Sequence changes in a nanobody against V-type ATP synthase subunit F

Target, V-type ATP synthase subunit F from Clostridium thermarum (possibly one domain of it): MKTFLISDNVDTYVGLRIAGINGIVLHNKDEIEFIMDKLIQDKELGIIILTEKAAAVVQDKLREIKLRSTLPLIVEIPDRHGSYKGKDAMLNYIKDSIGLKI
Starting binder, a nanobody (VHH) of 121 residues: EVQLVESGGGLVQAGGSLRLSCAASGRTYILPLMGWFRQAPGKERTFVARIYLTGGFTYYADSVKGRFTISRDNAKNTVYLQMNSLKPEDTAIYYCAARRIDSKSLDYDYWGQGTQVTVSS

This is the structural model for those sequences.
């Protein structure tokens, strides 16, 4: 199951990239929507992760995708990077959000 | 810093093909996006194609879609533009460009010197 990150910031991108998660740093609504359209066409993609700020820019698009009830799953991660004490805490949050344990 | 060097330009007859190369050097790990632009004499520089180096997604201007293909070789830090079915209106200086990972605008932060493509009828 493949995972792809859309981040509004470099720190989150680097943190998840070190954990082996591919991603991109984008800020613009049109580019984020373009990438999301490409990602939803990938049959091997299971999860799109967005930082809260990236998700905020494309809320209408996210709502549209979530209503389809198909893969990929959408996971939004909070902007409070300091609350997660490094990359392992962020990965645990993501795993909990999609129902994966251990 | 990042340096971009284009090559592969030249003179070609209409209907012919060329492949442009853009070699990136320096701190290339900070480049999520590279693209091609062109500037015809007396005209503004216009977008041709871009590739997102993480994920490999591509996007083309309508005027070149189906004729041009952007691709990459991550091992060589090189992006290519394969130009097929060339037309006289494709005559321009072609520029390679790259955007930094931390750039917040649609602008490109690094530019090459350009390579001339001339398509004769």
């Amino acid at each position: 199951m493949k995972t792809f990150l859309i981040s509004d910031n470099v720190d989150t991108y680097v943190g998840l990239r070190i954990a082996g998660i591919n991603g991109i740093v984008l800020h613009n609504k049109d580019e984020i929507e373009f990438i999301m359209d490409k990602l939803i066409q990938d049959k091997e993609l299971g999860i799109i992760i967005l930082t809260e700020k990236a998700a905020a820019v494309v809320q209408d698009k996210l709502r549209e995708i979530k209503l389809r009830s198909t893969l990929p799953l959408i996971v939004e991660i909070p902007d409070r990077h300091g609350s997660y004490k490094g990359k392992d805490a962020m990965l645990n949050y993501i795993k909990d959000s999609i129902g994966l344990k251990i | 810093e990042v340096q971009l060097v284009e090559s592969g330009g030249g003179l070609v007859q209409a209907g012919g093909s060329l492949r442009l190369s853009c070699a990136a050097s320096g701190r290339t790990y900070i480049l999520p996006l590279m693209g091609w632009f062109r500037q015809a004499p007396g005209k503004e520089r216009t977008f041709v194609a871009r590739i997102y180096l993480t994920g490999g997604f591509t996007y083309y201007a309508d005027s070149v879609k189906g004729r041009f293909t952007i691709s990459r070789d991550n091992a060589k830090n090189t992006v290519y533009l394969q130009m097929n079915s060339l037309k006289p209106e494709d005559t321009a200086i072609y520029y390679c460009a790259a955007r930094r990972i931390d750039s917040k605008s649609l602008d490109y932060d690094y530019w090459g010197q350009g390579t001339q493509v001339t398509v004769s009828s």

Residues are numbered sequentially along each chain, not by an antibody scheme. The site on the target combines two helical stretches, one with Val10 and Tyr13 and one running from Glu31 to Leu39, with strand residues Phe4 and Gly23 to Leu26 and loop residues Asn22, His27 and Asn28. Much of it is hydrophobic. Glu31 supplies a negative charge and Lys38 a positive one.

The starting nanobody, which serves as the first reference, meets this surface mainly through CDR2 and CDR3. In CDR2, Tyr52 lies against target residues Ile24, Phe34 and Ile35 and hydrogen-bonds to Glu31, while the side chain of Thr54 hydrogen-bonds to the backbone of Gly23. Phe57 covers Phe4, Ile35, Lys38 and Leu39, and Tyr59 rests on Phe34. In CDR3, Arg99 forms a salt bridge with Glu31, Ile101 sits among Val10, Tyr13 and Val25, and Leu106 contacts Asn28 and Glu31. Every structure and every change in binding described here is computed; none has been measured.

With F57L/Y59A in place, the binder appears to underperform the reference by a wide margin in the predictions. Both mutations fall in CDR2, where the binder's Phe57 spans target residues Phe4, Ile35, Lys38 and Leu39, and Tyr59 lies on Phe34. The model offers no reliable placement for the variant, so its new contacts cannot be read. Each mutation removes an aromatic ring from a largely hydrophobic contact, which probably contributes, but the pair does not show which loss matters more. The reference is unchanged.

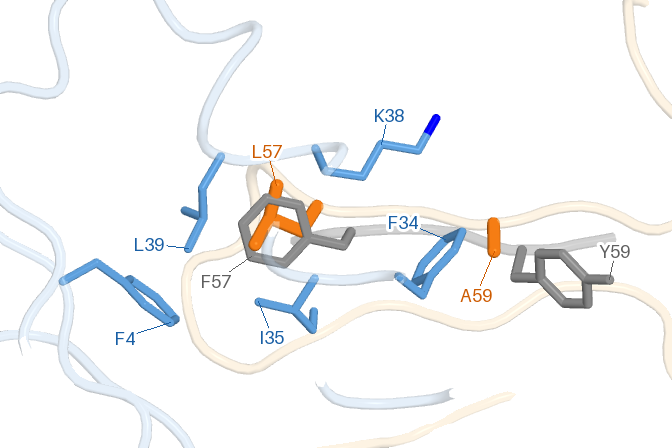
Close-up of F57L/Y59A, with the old side chains in gray, the new ones in orange and target residues Phe4, Phe34, Ile35, Lys38 and Leu39 in blue. In every panel, a dashed line is a polar contact in that particular model; only those that persist from model to model count as bonds in the text.

For the I30S/T58A variant, we'd expect binding to be stronger than the reference's. Residue 30, in CDR1, has no lasting contact with the target as either Ile or Ser. Residue 58, in CDR2, only grazes target residues Phe34 and Lys38, and does so equally as Thr or Ala. Elsewhere, the binder's Tyr52 now also lies against Glu31, while Phe57 loses its contact with Phe4. These small shifts do not clearly explain the predicted gain, and the two mutations are not separated. The variant becomes the new reference, carrying Ser30 and Ala58.

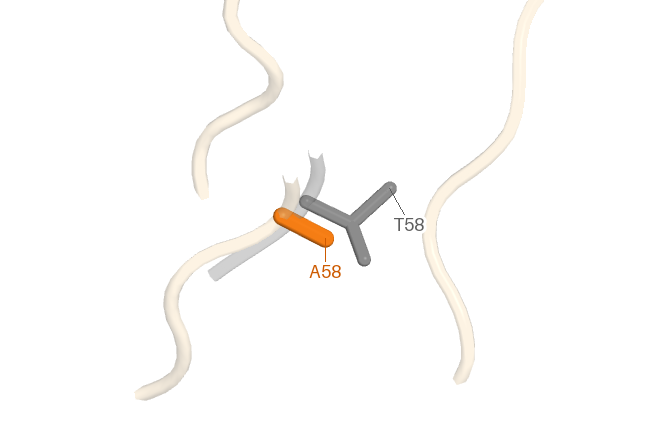
Close-up of T58A, where no target residue is close enough to be drawn.

Binding of the target by this binder after Y52R/L106E is predicted to deteriorate severely. In the reference, Tyr52 of CDR2 contacts target residues Ile24, Leu26, Glu31, Phe34 and Ile35 and hydrogen-bonds to Glu31; Leu106 of CDR3 rests on Asn28. No dependable pose emerges for the variant. One plausible reason is charge: Arg52 would bring a positive charge to a mostly hydrophobic patch, and Glu106 a negative one to the neighborhood of Glu31. The two effects cannot be told apart here, and the reference stays as it was.

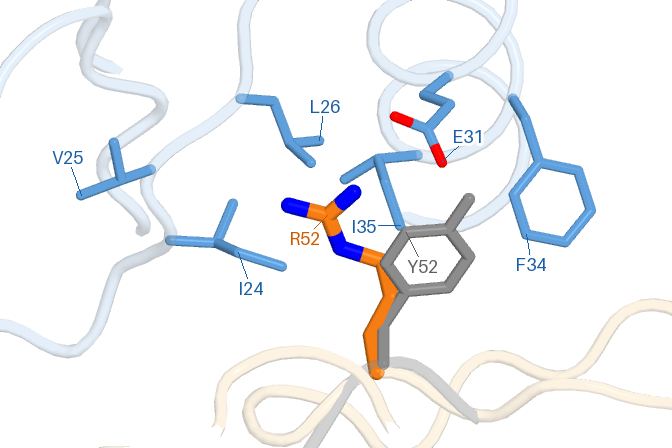
Close-up of Y52R, laid onto the earlier design's pose, with target residues Ile24, Val25, Leu26, Glu31, Phe34 and Ile35.

Introducing A58V into the binder lowers its predicted affinity for the target. This single mutation enlarges the CDR2 side chain that already sits at the edge of the contact. Ala58 grazes target residues Phe34 and Lys38, whereas Val58 reaches only Phe34, and the binder's Tyr52 loses its contact with Leu26. The added bulk may disturb the neighboring packing slightly. Val is close in size to the original Thr, so the result agrees with a preference for a small residue here. Ala58 is retained.

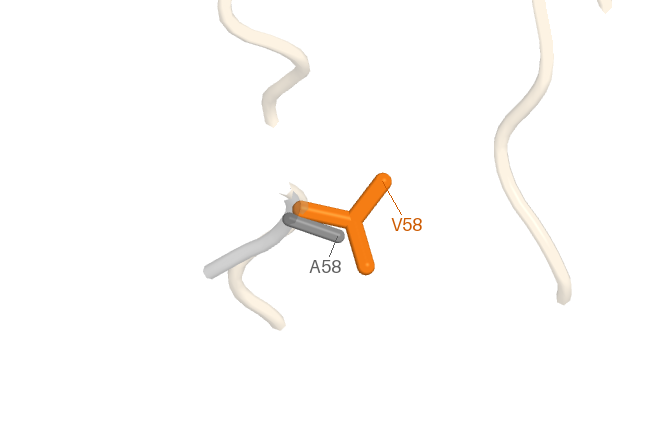
Close-up of A58V, where no target residue is close enough to be drawn.

The Y52H/Y59G substitution is predicted to reduce affinity for the target greatly. Both positions are in CDR2. Tyr52 of the reference touches target residues Ile24, Leu26, Glu31, Phe34 and Ile35 and hydrogen-bonds to Glu31, and Tyr59 covers Phe34. With both changed, the modelled complex is too uncertain to interpret. His52 is still aromatic but smaller than Tyr, and Gly59 has no side chain at all, so a loss of contact surface is a likely factor. The shares of the two mutations remain unknown, and neither is kept.

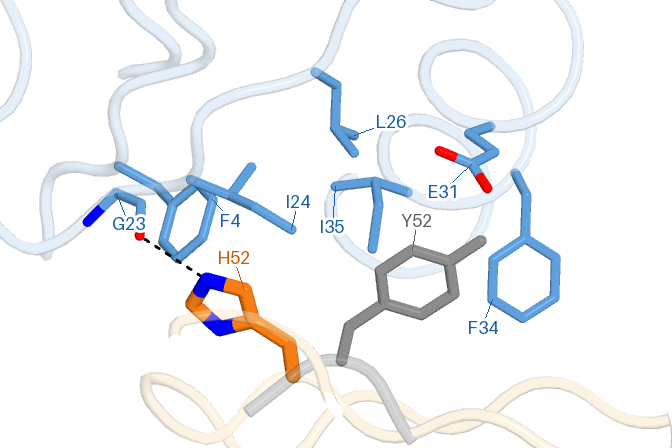
Close-up of Y52H, with target residues Phe4, Gly23, Ile24, Leu26, Glu31, Phe34 and Ile35.

With P32Y in place, the binder appears to underperform the reference by a large predicted margin. Residue 32 is in CDR1, and as Pro it makes only marginal contact with target residues Ile24 and Val25. The variant has no trustworthy pose, so it is not known where Tyr32 would go. Since this is the only mutation, the predicted loss can be assigned to it; the much larger side chain may simply not fit against this strand. Pro32 remains in the reference.

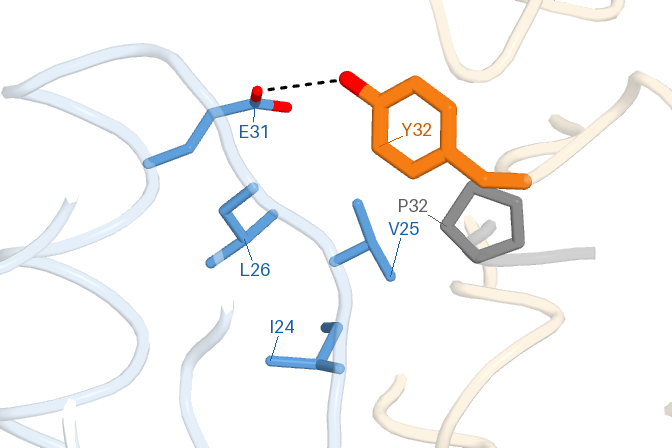
Close-up of P32Y, with target residues Ile24, Val25, Leu26 and Glu31.

For the I101F variant, we'd expect binding to be far weaker than the reference's. Ile101, in CDR3, is enclosed by Val10, Tyr13 and Val25 of the target, an almost wholly hydrophobic setting. Phe is hydrophobic too, so polarity is not the issue. Its greater size is the likelier one, although the prediction gives no firm placement in which a clash could be seen. The mutation stands alone, so the predicted loss belongs to it, and Ile101 stays.

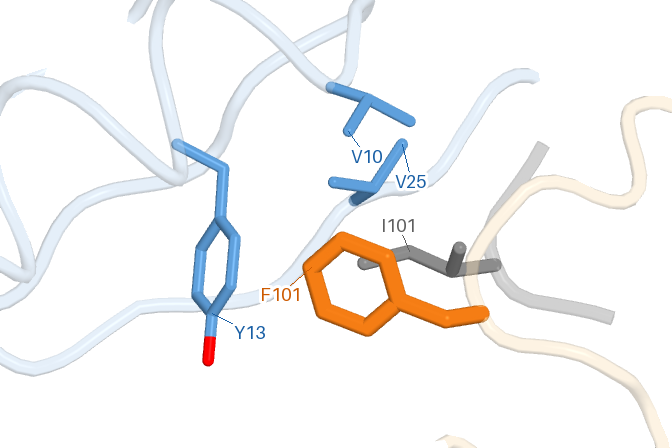
Close-up of I101F, with target residues Val10, Tyr13 and Val25.

Binding of the target by this binder after P32N is predicted to improve. The mutation returns to CDR1 position 32, where Pro only skims target residues Ile24 and Val25. Asn32 instead hydrogen-bonds through its side chain to the backbone of Val25. The binder's Leu106 also gains contact with Glu31, while Tyr52 loses Leu26 and Ile101 loses Val10. The new hydrogen bond, made by a compact polar side chain, is a reasonable explanation for the predicted gain despite those losses. Asn32 is carried forward in the new reference.

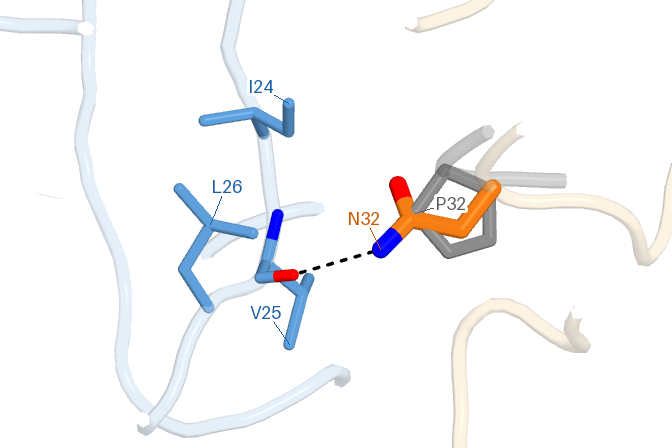
Close-up of P32N, with target residues Ile24, Val25 and Leu26.

Introducing T54P/S103R into the binder raises its predicted affinity for the target. In CDR2, Thr54 contacts Phe4 and Gly23 of the target and hydrogen-bonds to the backbone of Gly23. Pro54 gives up all of this and lies against Ile24 instead. In CDR3, residue 103 makes only slight contact with His27, whether Ser or Arg. Two contacts return elsewhere: the binder's Tyr52 with Leu26, and Ile101 with Val10. This recovered hydrophobic contact may help to offset the lost hydrogen bond, but the contacts do not settle the matter, nor do they divide the credit. Both mutations enter the new reference.

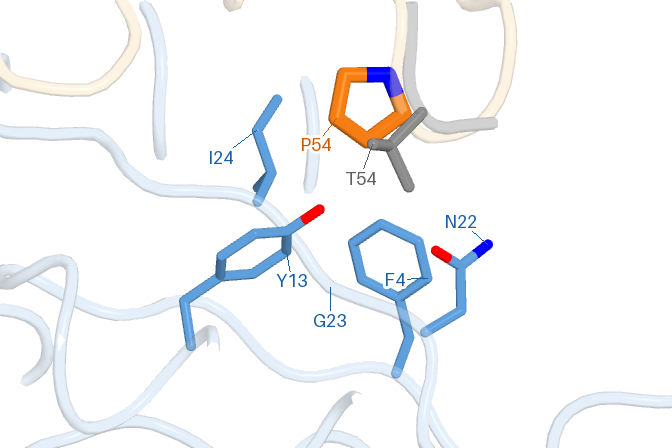
Close-up of T54P, with target residues Phe4, Tyr13, Asn22, Gly23 and Ile24.

The Y29S substitution is predicted to be neutral with respect to affinity for the target. Tyr29 belongs to CDR1 and has no lasting contact with the target, and Ser29 has none either. Exchanging a large aromatic side chain for a small polar one therefore leaves the modelled interface essentially as it was, which fits the outcome. With no predicted advantage, the mutation is not adopted, and Tyr29 stays.

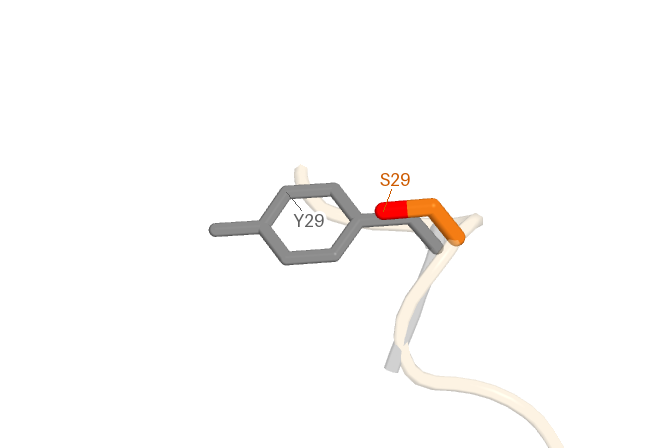
Close-up of Y29S, where no target residue is close enough to be drawn.

With P54I/F57D in place, the binder appears to underperform the reference badly, according to the predictions. Both residues are in CDR2: Pro54 rests on Ile24 of the target, and Phe57 covers Phe4, Ile35, Lys38 and Leu39. The variant yields no pose that can be relied on. Asp57 would replace an aromatic ring with a small charged group on a largely hydrophobic surface, a probable cost even with Lys38 nearby. The effect of Ile54 cannot be separated from it. The reference keeps Pro54 and Phe57.

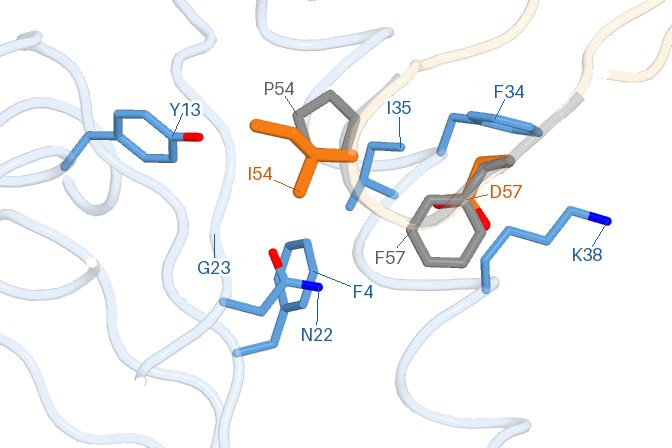
Close-up of P54I/F57D, laid onto the earlier design's pose, with target residues Phe4, Tyr13, Asn22, Gly23, Phe34, Ile35 and Lys38.

For the Y52R/L106P variant, we'd expect binding to be much weaker than the reference's. Arg52 appears again, now paired with Pro at CDR3 position 106. Tyr52 of the reference contacts target residues Ile24, Leu26, Glu31, Phe34 and Ile35 and hydrogen-bonds to Glu31, while Leu106 touches Asn28 and Glu31. Once more the model cannot place the binder with any certainty. Replacing the Tyr ring with a charged chain is a plausible contributor, as before, but Pro106 may also matter. Neither mutation is kept.

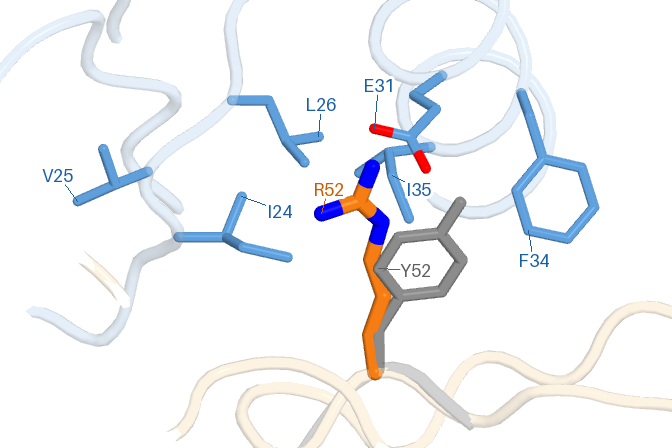
Close-up of Y52R, laid onto the earlier design's pose, with target residues Ile24, Val25, Leu26, Glu31, Phe34 and Ile35.

Binding of the target by this binder after L33A/R99L is predicted to deteriorate. Leu33, in CDR1, has only a light contact with Glu31 of the target, and Ala33 has none that lasts. Arg99, in CDR3, forms a salt bridge with Glu31 that the uncharged Leu99 cannot make. The binder's Arg50, which in the reference also forms a salt bridge with Glu31, loses it, and Leu106 no longer touches Asn28. The loss of charge pairing at Glu31 is the likeliest reason, though the mutations were made together. The reference is unchanged.

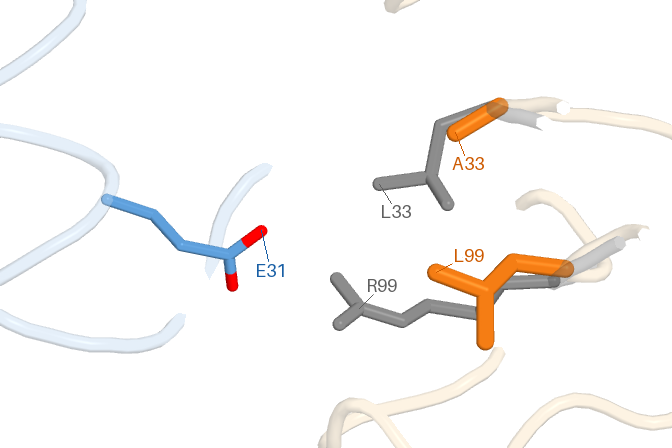
Close-up of L33A/R99L, with target residue Glu31.

Introducing L33K/P54M into the binder lowers its predicted affinity for the target. In CDR1, Lys33 forms a salt bridge with Glu31 of the target, where Leu33 made only light contact. In CDR2, Met54 contacts both Tyr13 and Ile24, where Pro54 contacts Ile24 alone. Yet the binder's Arg50 loses its own salt bridge with Glu31, and Ile101 loses Tyr13. Lys33 thus seems to replace an existing charge pair rather than add one, which may be why the apparent gains do not help. The mutations are not separated, and neither is retained.

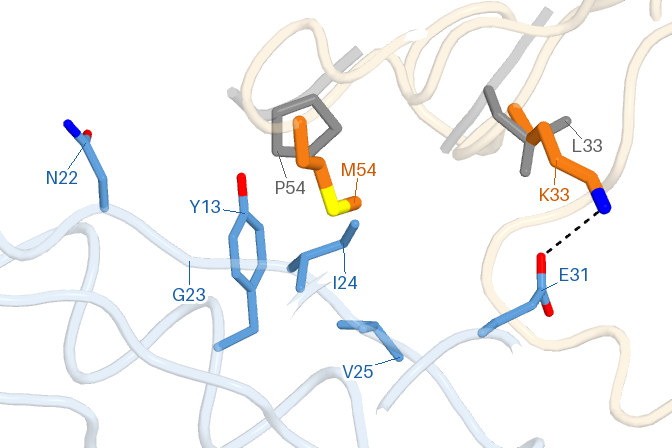
Close-up of L33K/P54M, with target residues Tyr13, Asn22, Gly23, Ile24, Val25 and Glu31.

The R99D substitution is predicted to reduce affinity for the target greatly. This single CDR3 mutation reverses the charge facing Glu31 of the target: Arg99 forms a salt bridge with it, and Asp99 has no lasting contact. The binder's Arg50 also loses its salt bridge with Glu31, Ile101 loses Val10 and Leu106 loses Asn28. A backbone hydrogen bond from Arg103 to His27 is gained but does not compensate. Repulsion between two negative charges is a likely reason. Arg99 stays in the reference.

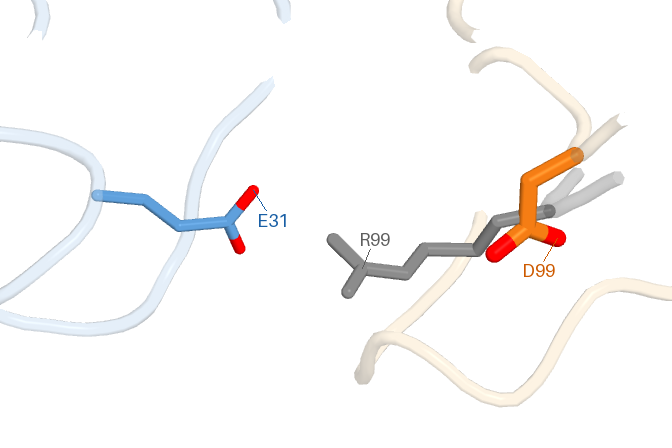
Close-up of R99D, with target residue Glu31.

With R50Y/L106F in place, the binder appears to underperform the reference in the predictions. Arg50, in CDR2, forms a salt bridge with Glu31 of the target, and Tyr50 makes no lasting contact. In CDR3, Phe106 keeps the contact of Leu106 with Glu31 but loses the one with Asn28, although the backbone of the binder's Lys104 now hydrogen-bonds to Asn28. The missing salt bridge probably accounts for part of the predicted loss, but Phe106 cannot be excluded. The reference keeps Arg50 and Leu106.

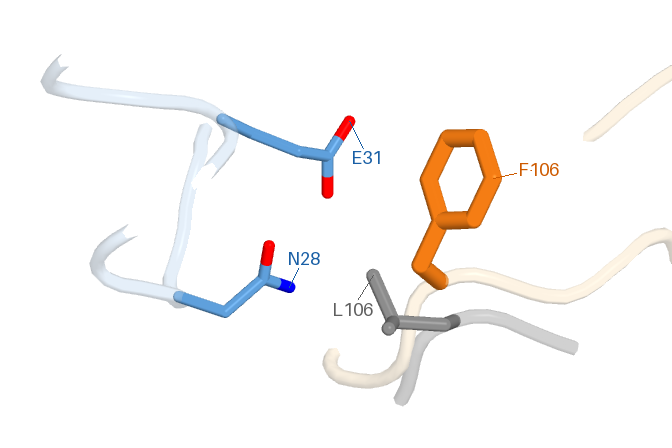
Close-up of L106F, with target residues Asn28 and Glu31.

The best design overall is therefore the reference that carries I30S, P32N, T54P, T58A and S103R. Its predicted binding is far stronger than that of the starting nanobody, and its modelled interface is confident.

Best design: EVQLVESGGGLVQAGGSLRLSCAASGRTYSLNLMGWFRQAPGKERTFVARIYLPGGFAYYADSVKGRFTISRDNAKNTVYLQMNSLKPEDTAIYYCAARRIDRKSLDYDYWGQGTQVTVSS

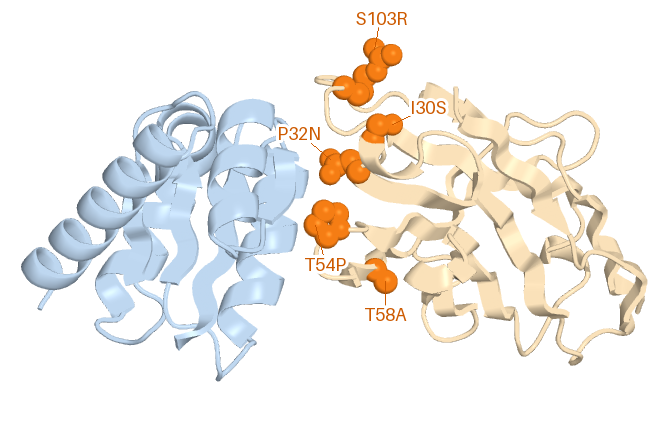
The whole complex, with the target in pale blue, the binder in pale orange and the side chains that differ from the start as orange spheres.

Taken together, the predictions favor a binder that matches the target's hydrophobic surface with well-fitted side chains and answers Glu31 with positive charge. Tyr52 is the broadest contact, reaching Ile24, Leu26, Glu31, Phe34 and Ile35; Arg and His both accompany large predicted losses there, though always beside a second mutation. Aromatic residues are likewise favored at 57, over Phe4, Ile35, Lys38 and Leu39, and at 59, over Phe34, with the same reservation.

Around Glu31, Arg99 has the clearest support, because reversing its charge alone is predicted to be very costly. Arg50 also appears worth keeping, since its salt bridge is missing from several of the weaker variants. Adding Lys33 is not a dependable substitute. At position 101, Ile suits the pocket formed by Val10, Tyr13 and Val25, and the larger Phe is best avoided. Leu106 is the safest choice among those examined, although Glu, Pro and Phe were each tested only in combination.

At position 32, a compact polar Asn that can reach the backbone of Val25 is favored over both Pro and the bulky Tyr. Position 58 favors a small Ala over Val. Pro54 belongs to the best design, but its own contribution is unresolved, as are those of Ser30 and Arg103. Position 29 tolerates change without a predicted benefit. For this target, the predictions favor preserving the aromatic contacts and the charge pairing at Glu31, and making small, size-conscious changes around them.